The target is a DNA-binding transcriptional regulator of the AcrR family. Its site is mostly helical, with an adjoining loop, and mixes hydrophobic residues with charged and polar ones. The binder is a nanobody. All structures and outcomes described here are computed predictions, and real binding may differ.

Target sequence: MGRTPDPNRKPELLGRIMEHVATEPLSRMTFRSLASALGVSTYSFVYHFGSRQEMIDAILEEGVRQQTESLVGVDVTAFDRDQFRDWYKEAFRHSLRENNRTGLRLQFEAGALEPIDPDIGKRVTTSFTQWRDTVKSWLKKQGIETRRAGVLATWLVDSAAGLHFGYLMIGDRTGTVQAFDLFLDAFLREAFDA

Starting nanobody: EVQLVESGGRLVRTGGSLRLSCAASGFTSRPSAYGWFRQAPGKEREVVAAIISRDGTTTHASFVKGRFTISRDNAKNTVYLQMNSLKPEDTAVYYCAAQEYLSLLAGLFFRYWGQGTQVTVSS

Numbering is sequential along each chain, not by an antibody scheme. In the starting model, CDR3 residues L102, L104, L105 and F109 lie against target helices, while L108 forms a backbone hydrogen bond with target V74. CDR2 residues R54 and D55 meet a charged patch at target E61, E62 and R65, and framework R45 pairs with target D75. Each candidate is made from, and compared with, the best design so far, called the incumbent.

Candidate 1 carries I52L, which seems to hurt predicted binding. In CDR2, I52 has no stable target partner, whereas leucine reaches target L71. However, the backbone hydrogen bond between binder L108 and target V74 disappears, which may outweigh the added packing. The starting design remains the incumbent.

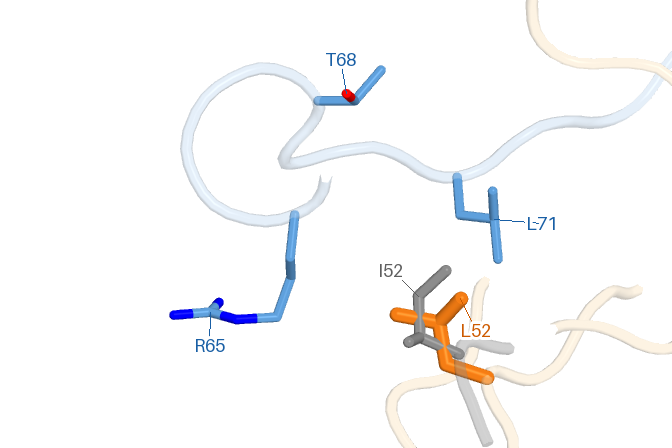
I52L beside target R65, T68 and L71, with the old side chain gray, the new one orange and target residues blue. These views use one predicted model apiece and draw its polar contacts as dashes; a bond that most other predictions lack is treated as absent in the text.

Following S32K+L105G, candidate 2 is predicted to bind far less tightly. In the incumbent, CDR1 residue S32 hydrogen-bonds to target E61, and L105 rests against target H164. The candidate cannot be placed reliably, so its contacts are unknown. Glycine removes a hydrophobic side chain and may loosen CDR3, but either swap could be responsible.

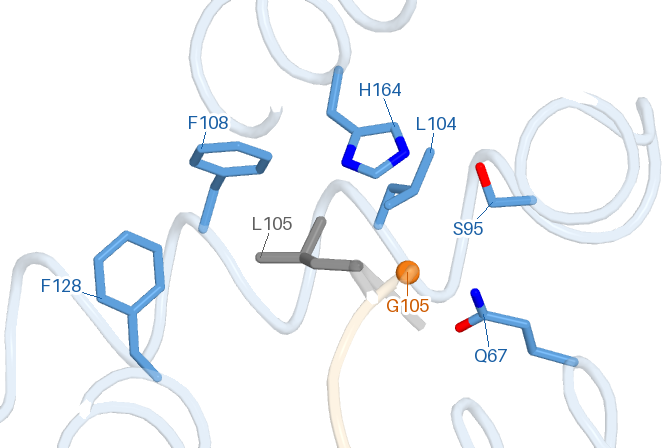
L105G among target Q67, S95, L104, F108, F128 and H164.

In candidate 3, D55E+L105F favors predicted binding. Where leucine packs only against target H164, F105 also reaches target Q107, F108, F128 and A161, suggesting that the ring better fills a partly aromatic pocket. At binder position 55, glutamate trades a salt bridge with target R65 for one with K10 and escapes the nearby negative charge of E62. Their separate contributions are unknown, and both swaps enter the new incumbent.

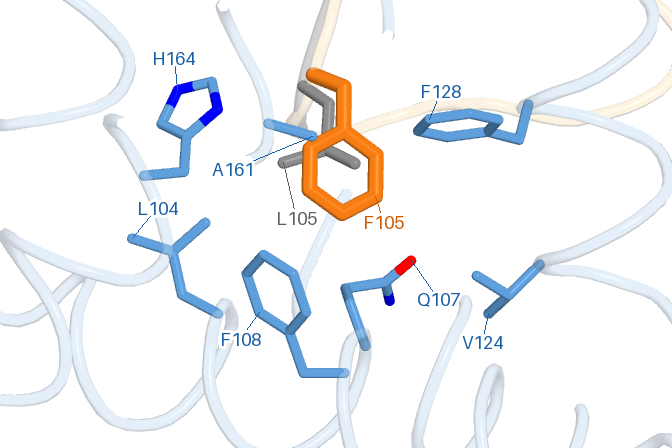
L105F among target Q107, F108, F128, A161 and H164.

The R54L+A106L change in candidate 4 seems to hurt predicted binding greatly. Binder R54 forms salt bridges with target D57 and E61, whereas leucine only grazes E61. Binder L106 keeps alanine's contact with target W131 and adds Y88. Losing charge pairing on an acidic patch is a plausible cost, although the bulk at 106 may also matter. Neither swap is kept.

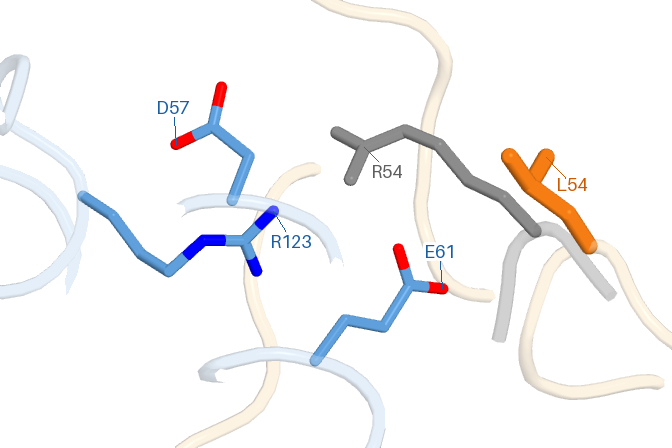
R54L beside target D57, E61 and R123.

With F110R, candidate 5 is expected to bind much less tightly. Binder F110 lies against target G73 and shares a backbone hydrogen bond with V74. The arginine variant has no dependable modelled placement, so it is only an inference that this stretch of target loop prefers a nonpolar ring to a flexible, charged chain.

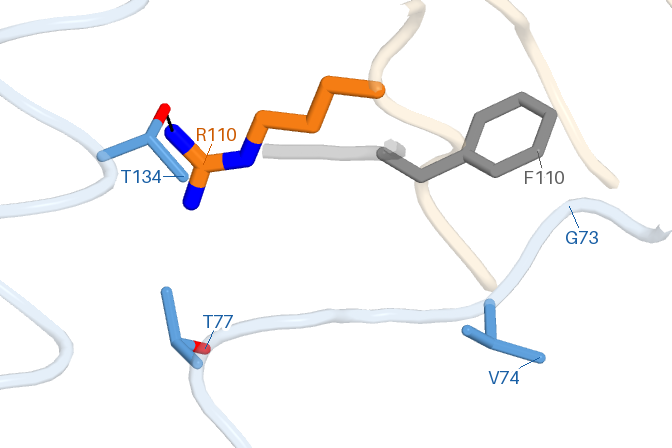
F110R beside target G73, V74, T77 and T134.

Applied to the incumbent, S32N strongly disfavors predicted binding in candidate 6. Asparagine retains serine's hydrogen bond to target E61, packs against that residue and also bonds to target R123. Elsewhere, binder L104 loses contact with target N100, while binder I52 and T57 gain contact with target R65. These changes do not explain so large a setback.

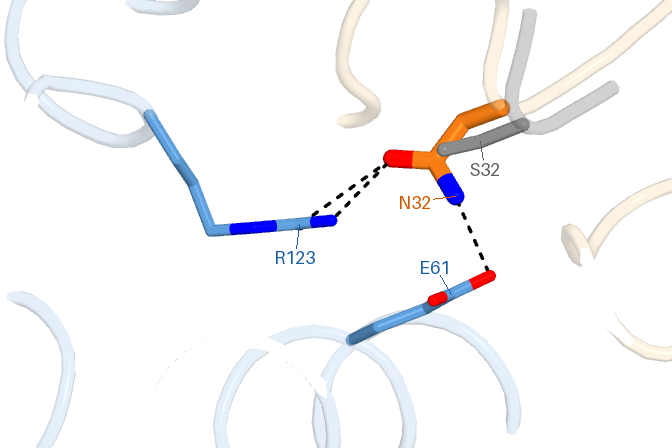
S32N beside target E61 and R123.

For candidate 7, I52L+G107R appears to do considerable harm to predicted binding. Binder G107 sits at the fringe of target L71, W87 and A91, and arginine merely brushes W87. L52 packs against target R65 and L71 where isoleucine makes little contact, but binder S53 loses its packing on target E61 and R65. Position 107 may lack room or a charge partner for arginine, though I52L is also unfavorable alone in the starting design.

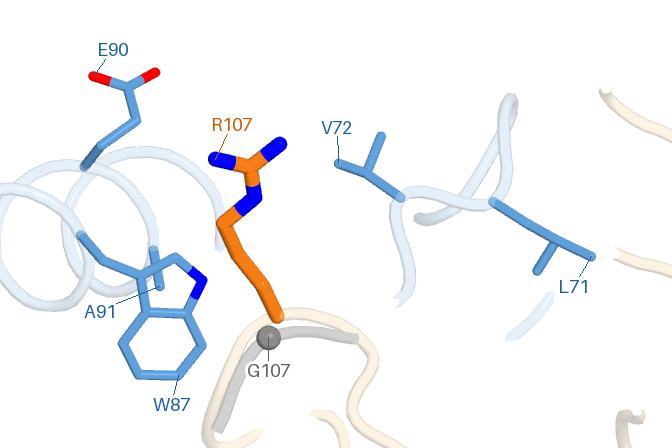
G107R near target L71, V72, W87, E90 and A91.

Following I52L+L104Y, candidate 8 is predicted to bind more tightly. Binder Y104 keeps leucine's packing against target V64, Q67, G103, L104 and Q107 and extends to S95. It also hydrogen-bonds to the backbone of target S95 and N100, and through its own backbone to Q67. Tyrosine thus seems suited to a pocket that offers both packing surface and polar backbone groups. L52 now rests on target T68 and E69, where isoleucine only skims R65. Both swaps are carried forward.

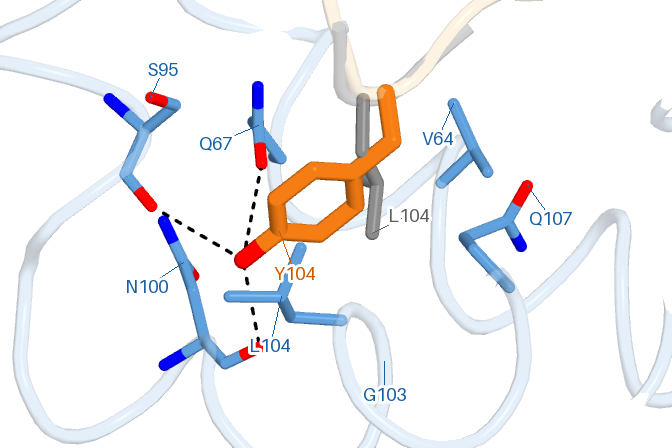
Binder L104Y among target V64, Q67, S95, N100, G103, L104 and Q107.

In candidate 9, S103R+F110L weighs heavily against predicted binding. Binder S103 makes only glancing contacts, whereas arginine presses against target S127 and W131. L110 gives up phenylalanine's packing on target G73 and scarcely reaches L71. The nanobody shifts, and its R45 loses the salt bridge to target D75. Added bulk at 103, loss of the ring at 110, or both may unseat the framework from the target loop.

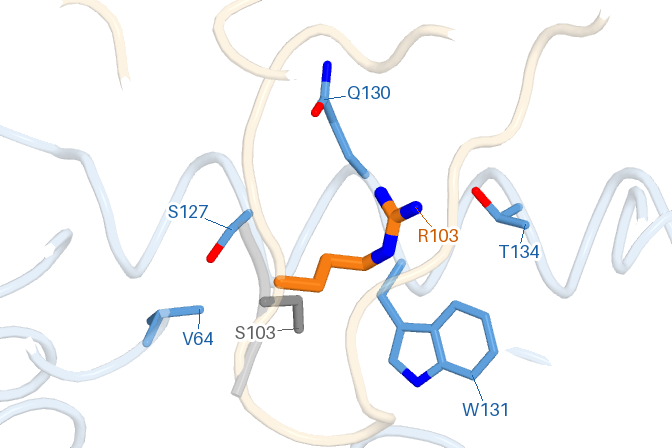
S103R among target V64, S127, Q130, W131 and T134.

The Y104L reversion in candidate 10 seems to weaken predicted binding. Leucine preserves most of the packing but loses the contact with target S95 and the hydrogen bonds to Q67, S95 and N100. Binder L52 also parts from target T68. This single swap isolates a benefit of tyrosine, probably from its reach and hydrogen bonding, and Y104 stays.

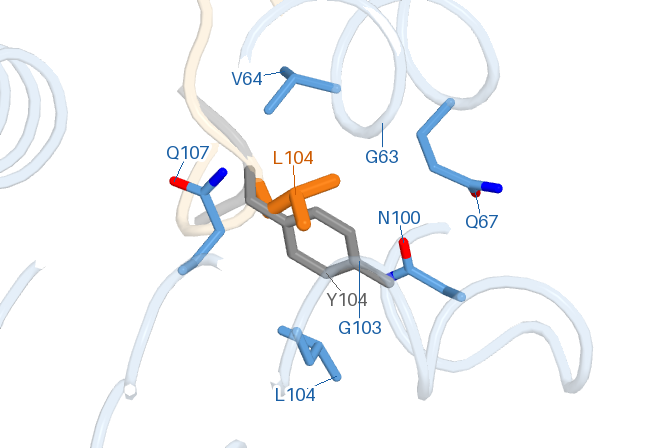
Binder Y104L among target V64, Q67, N100, G103, L104 and Q107.

After F105L+L108A, candidate 11 is expected to bind far more weakly. Binder L105 keeps target H164 and gains W131, but loses Q107, F108 and F128. Binder A108 touches target L71 in place of T68 and G73, and the backbone bond to V74 is gone. Both smaller side chains plausibly leave space unfilled, though the cost cannot be divided between them.

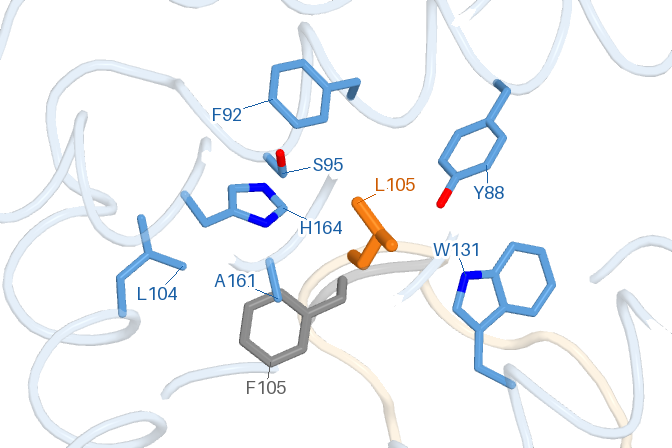
F105L among target Y88, F92, L104, W131, A161 and H164.

Applied to the incumbent, R54W+G107V sharply disfavors modelled binding in candidate 12. Tryptophan exchanges arginine's salt bridges to target E61 and E62 for packing against K10, L14, F49 and A58. Binder V107, like the glycine it replaces, hardly engages the target. The new packing may not repay the lost charge pairs, or a branched residue at 107 may strain CDR3.

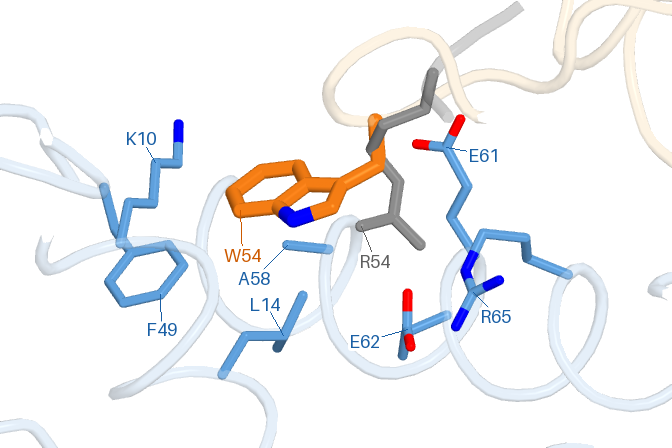
R54W among target K10, L14, F49, A58, E61 and E62.

The L102V+L108N change in candidate 13 looks very damaging to predicted binding. Binder L102 spans target V64, R65 and T68, whereas the shorter valine reaches only V64. N108 loses leucine's packing on target T68 and G73 and the backbone bond to V74, lying only loosely along the loop. Either loss of hydrophobic coverage could contribute.

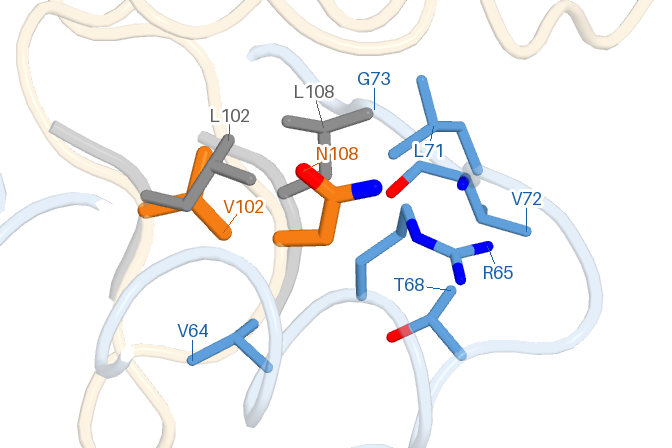
L102V+L108N beside target V64, R65, T68, L71, V72 and G73.

With S103T+L108E, candidate 14 is predicted to bind much less tightly. Threonine at 103, like serine, makes only marginal contact. E108 keeps the backbone bond to target V74 and the packing on T68, but exchanges G73 for L71. Retaining that bond is therefore not enough. A carboxylate beside nonpolar loop residues may be costly to strip of water, although an effect of threonine cannot be excluded.

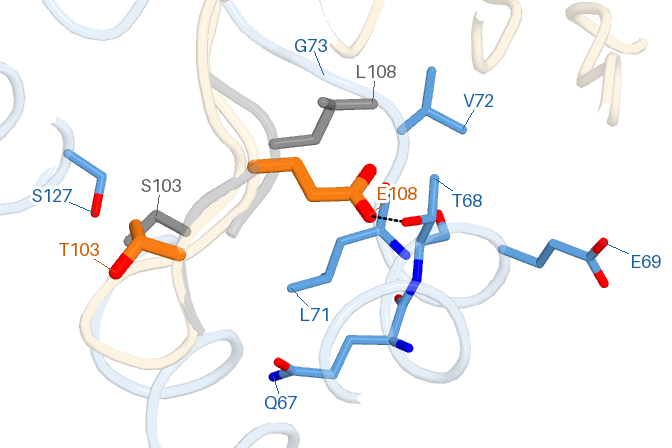
S103T+L108E near target Q67, T68, E69, L71, G73 and S127.

In candidate 15, R111Y favors predicted binding. Binder R111 packs against target Q130, and tyrosine keeps this contact while adding packing and a hydrogen bond to D133. Framework V47 also gains contact with target V72. The rigid ring probably presents a hydrogen-bond donor to the aspartate more effectively than the flexible arginine does. The swap joins the incumbent.

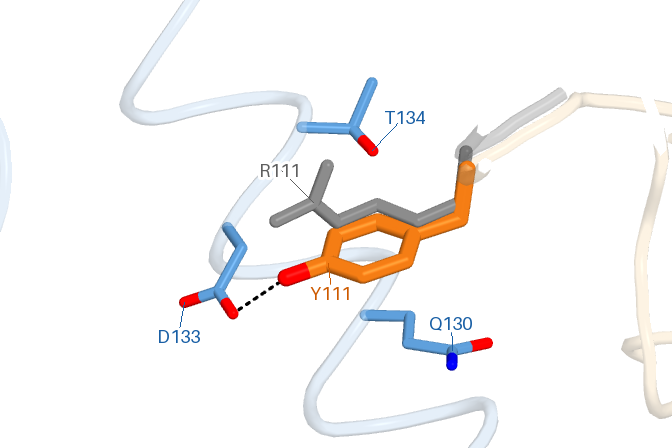
R111Y beside target Q130, D133 and T134.

Candidate 15 is the best design overall. It carries I52L+D55E+L104Y+L105F+R111Y and is predicted to bind far better than the starting nanobody.

Final sequence: EVQLVESGGRLVRTGGSLRLSCAASGFTSRPSAYGWFRQAPGKEREVVAAILSREGTTTHASFVKGRFTISRDNAKNTVYLQMNSLKPEDTAVYYCAAQEYLSYFAGLFFYYWGQGTQVTVSS

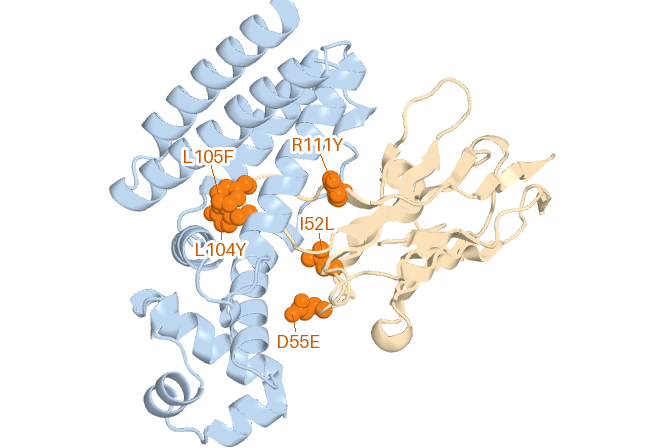
The final complex, with the target pale blue, the binder pale orange and side chains that differ from the start as orange spheres.

Against this target, the predictions favor an interface carried by a hydrophobic, aromatic-rich CDR3. The clearest evidence supports tyrosine at binder 104, which packs between target residues and bonds to the backbone of S95, and at 111, which bonds to target D133. Phenylalanine at 105 appears to suit the pocket around target F108, F128 and H164, while leucines at 102 and 108 cover the surface from target V64 to G73, although these preferences rest on paired swaps. Binder F110 and the backbone of L108 hold the target loop, alongside the salt bridge from framework R45 to target D75.

Around this core, the predictions favor keeping serine at binder 32 and arginine at 54, facing the acidic patch at target E61. Binder L52 and E55 are retained without evidence that either helps alone. Asparagine at 32 and arginine at 110 are best avoided. More tentatively, so are larger residues at 103, 106 and 107, hydrophobic replacements at 54, and small or polar residues at 108. Added contacts alone do not ensure better predicted binding, and the favored swaps at 104, 105 and 111 all extend packing that is already in place.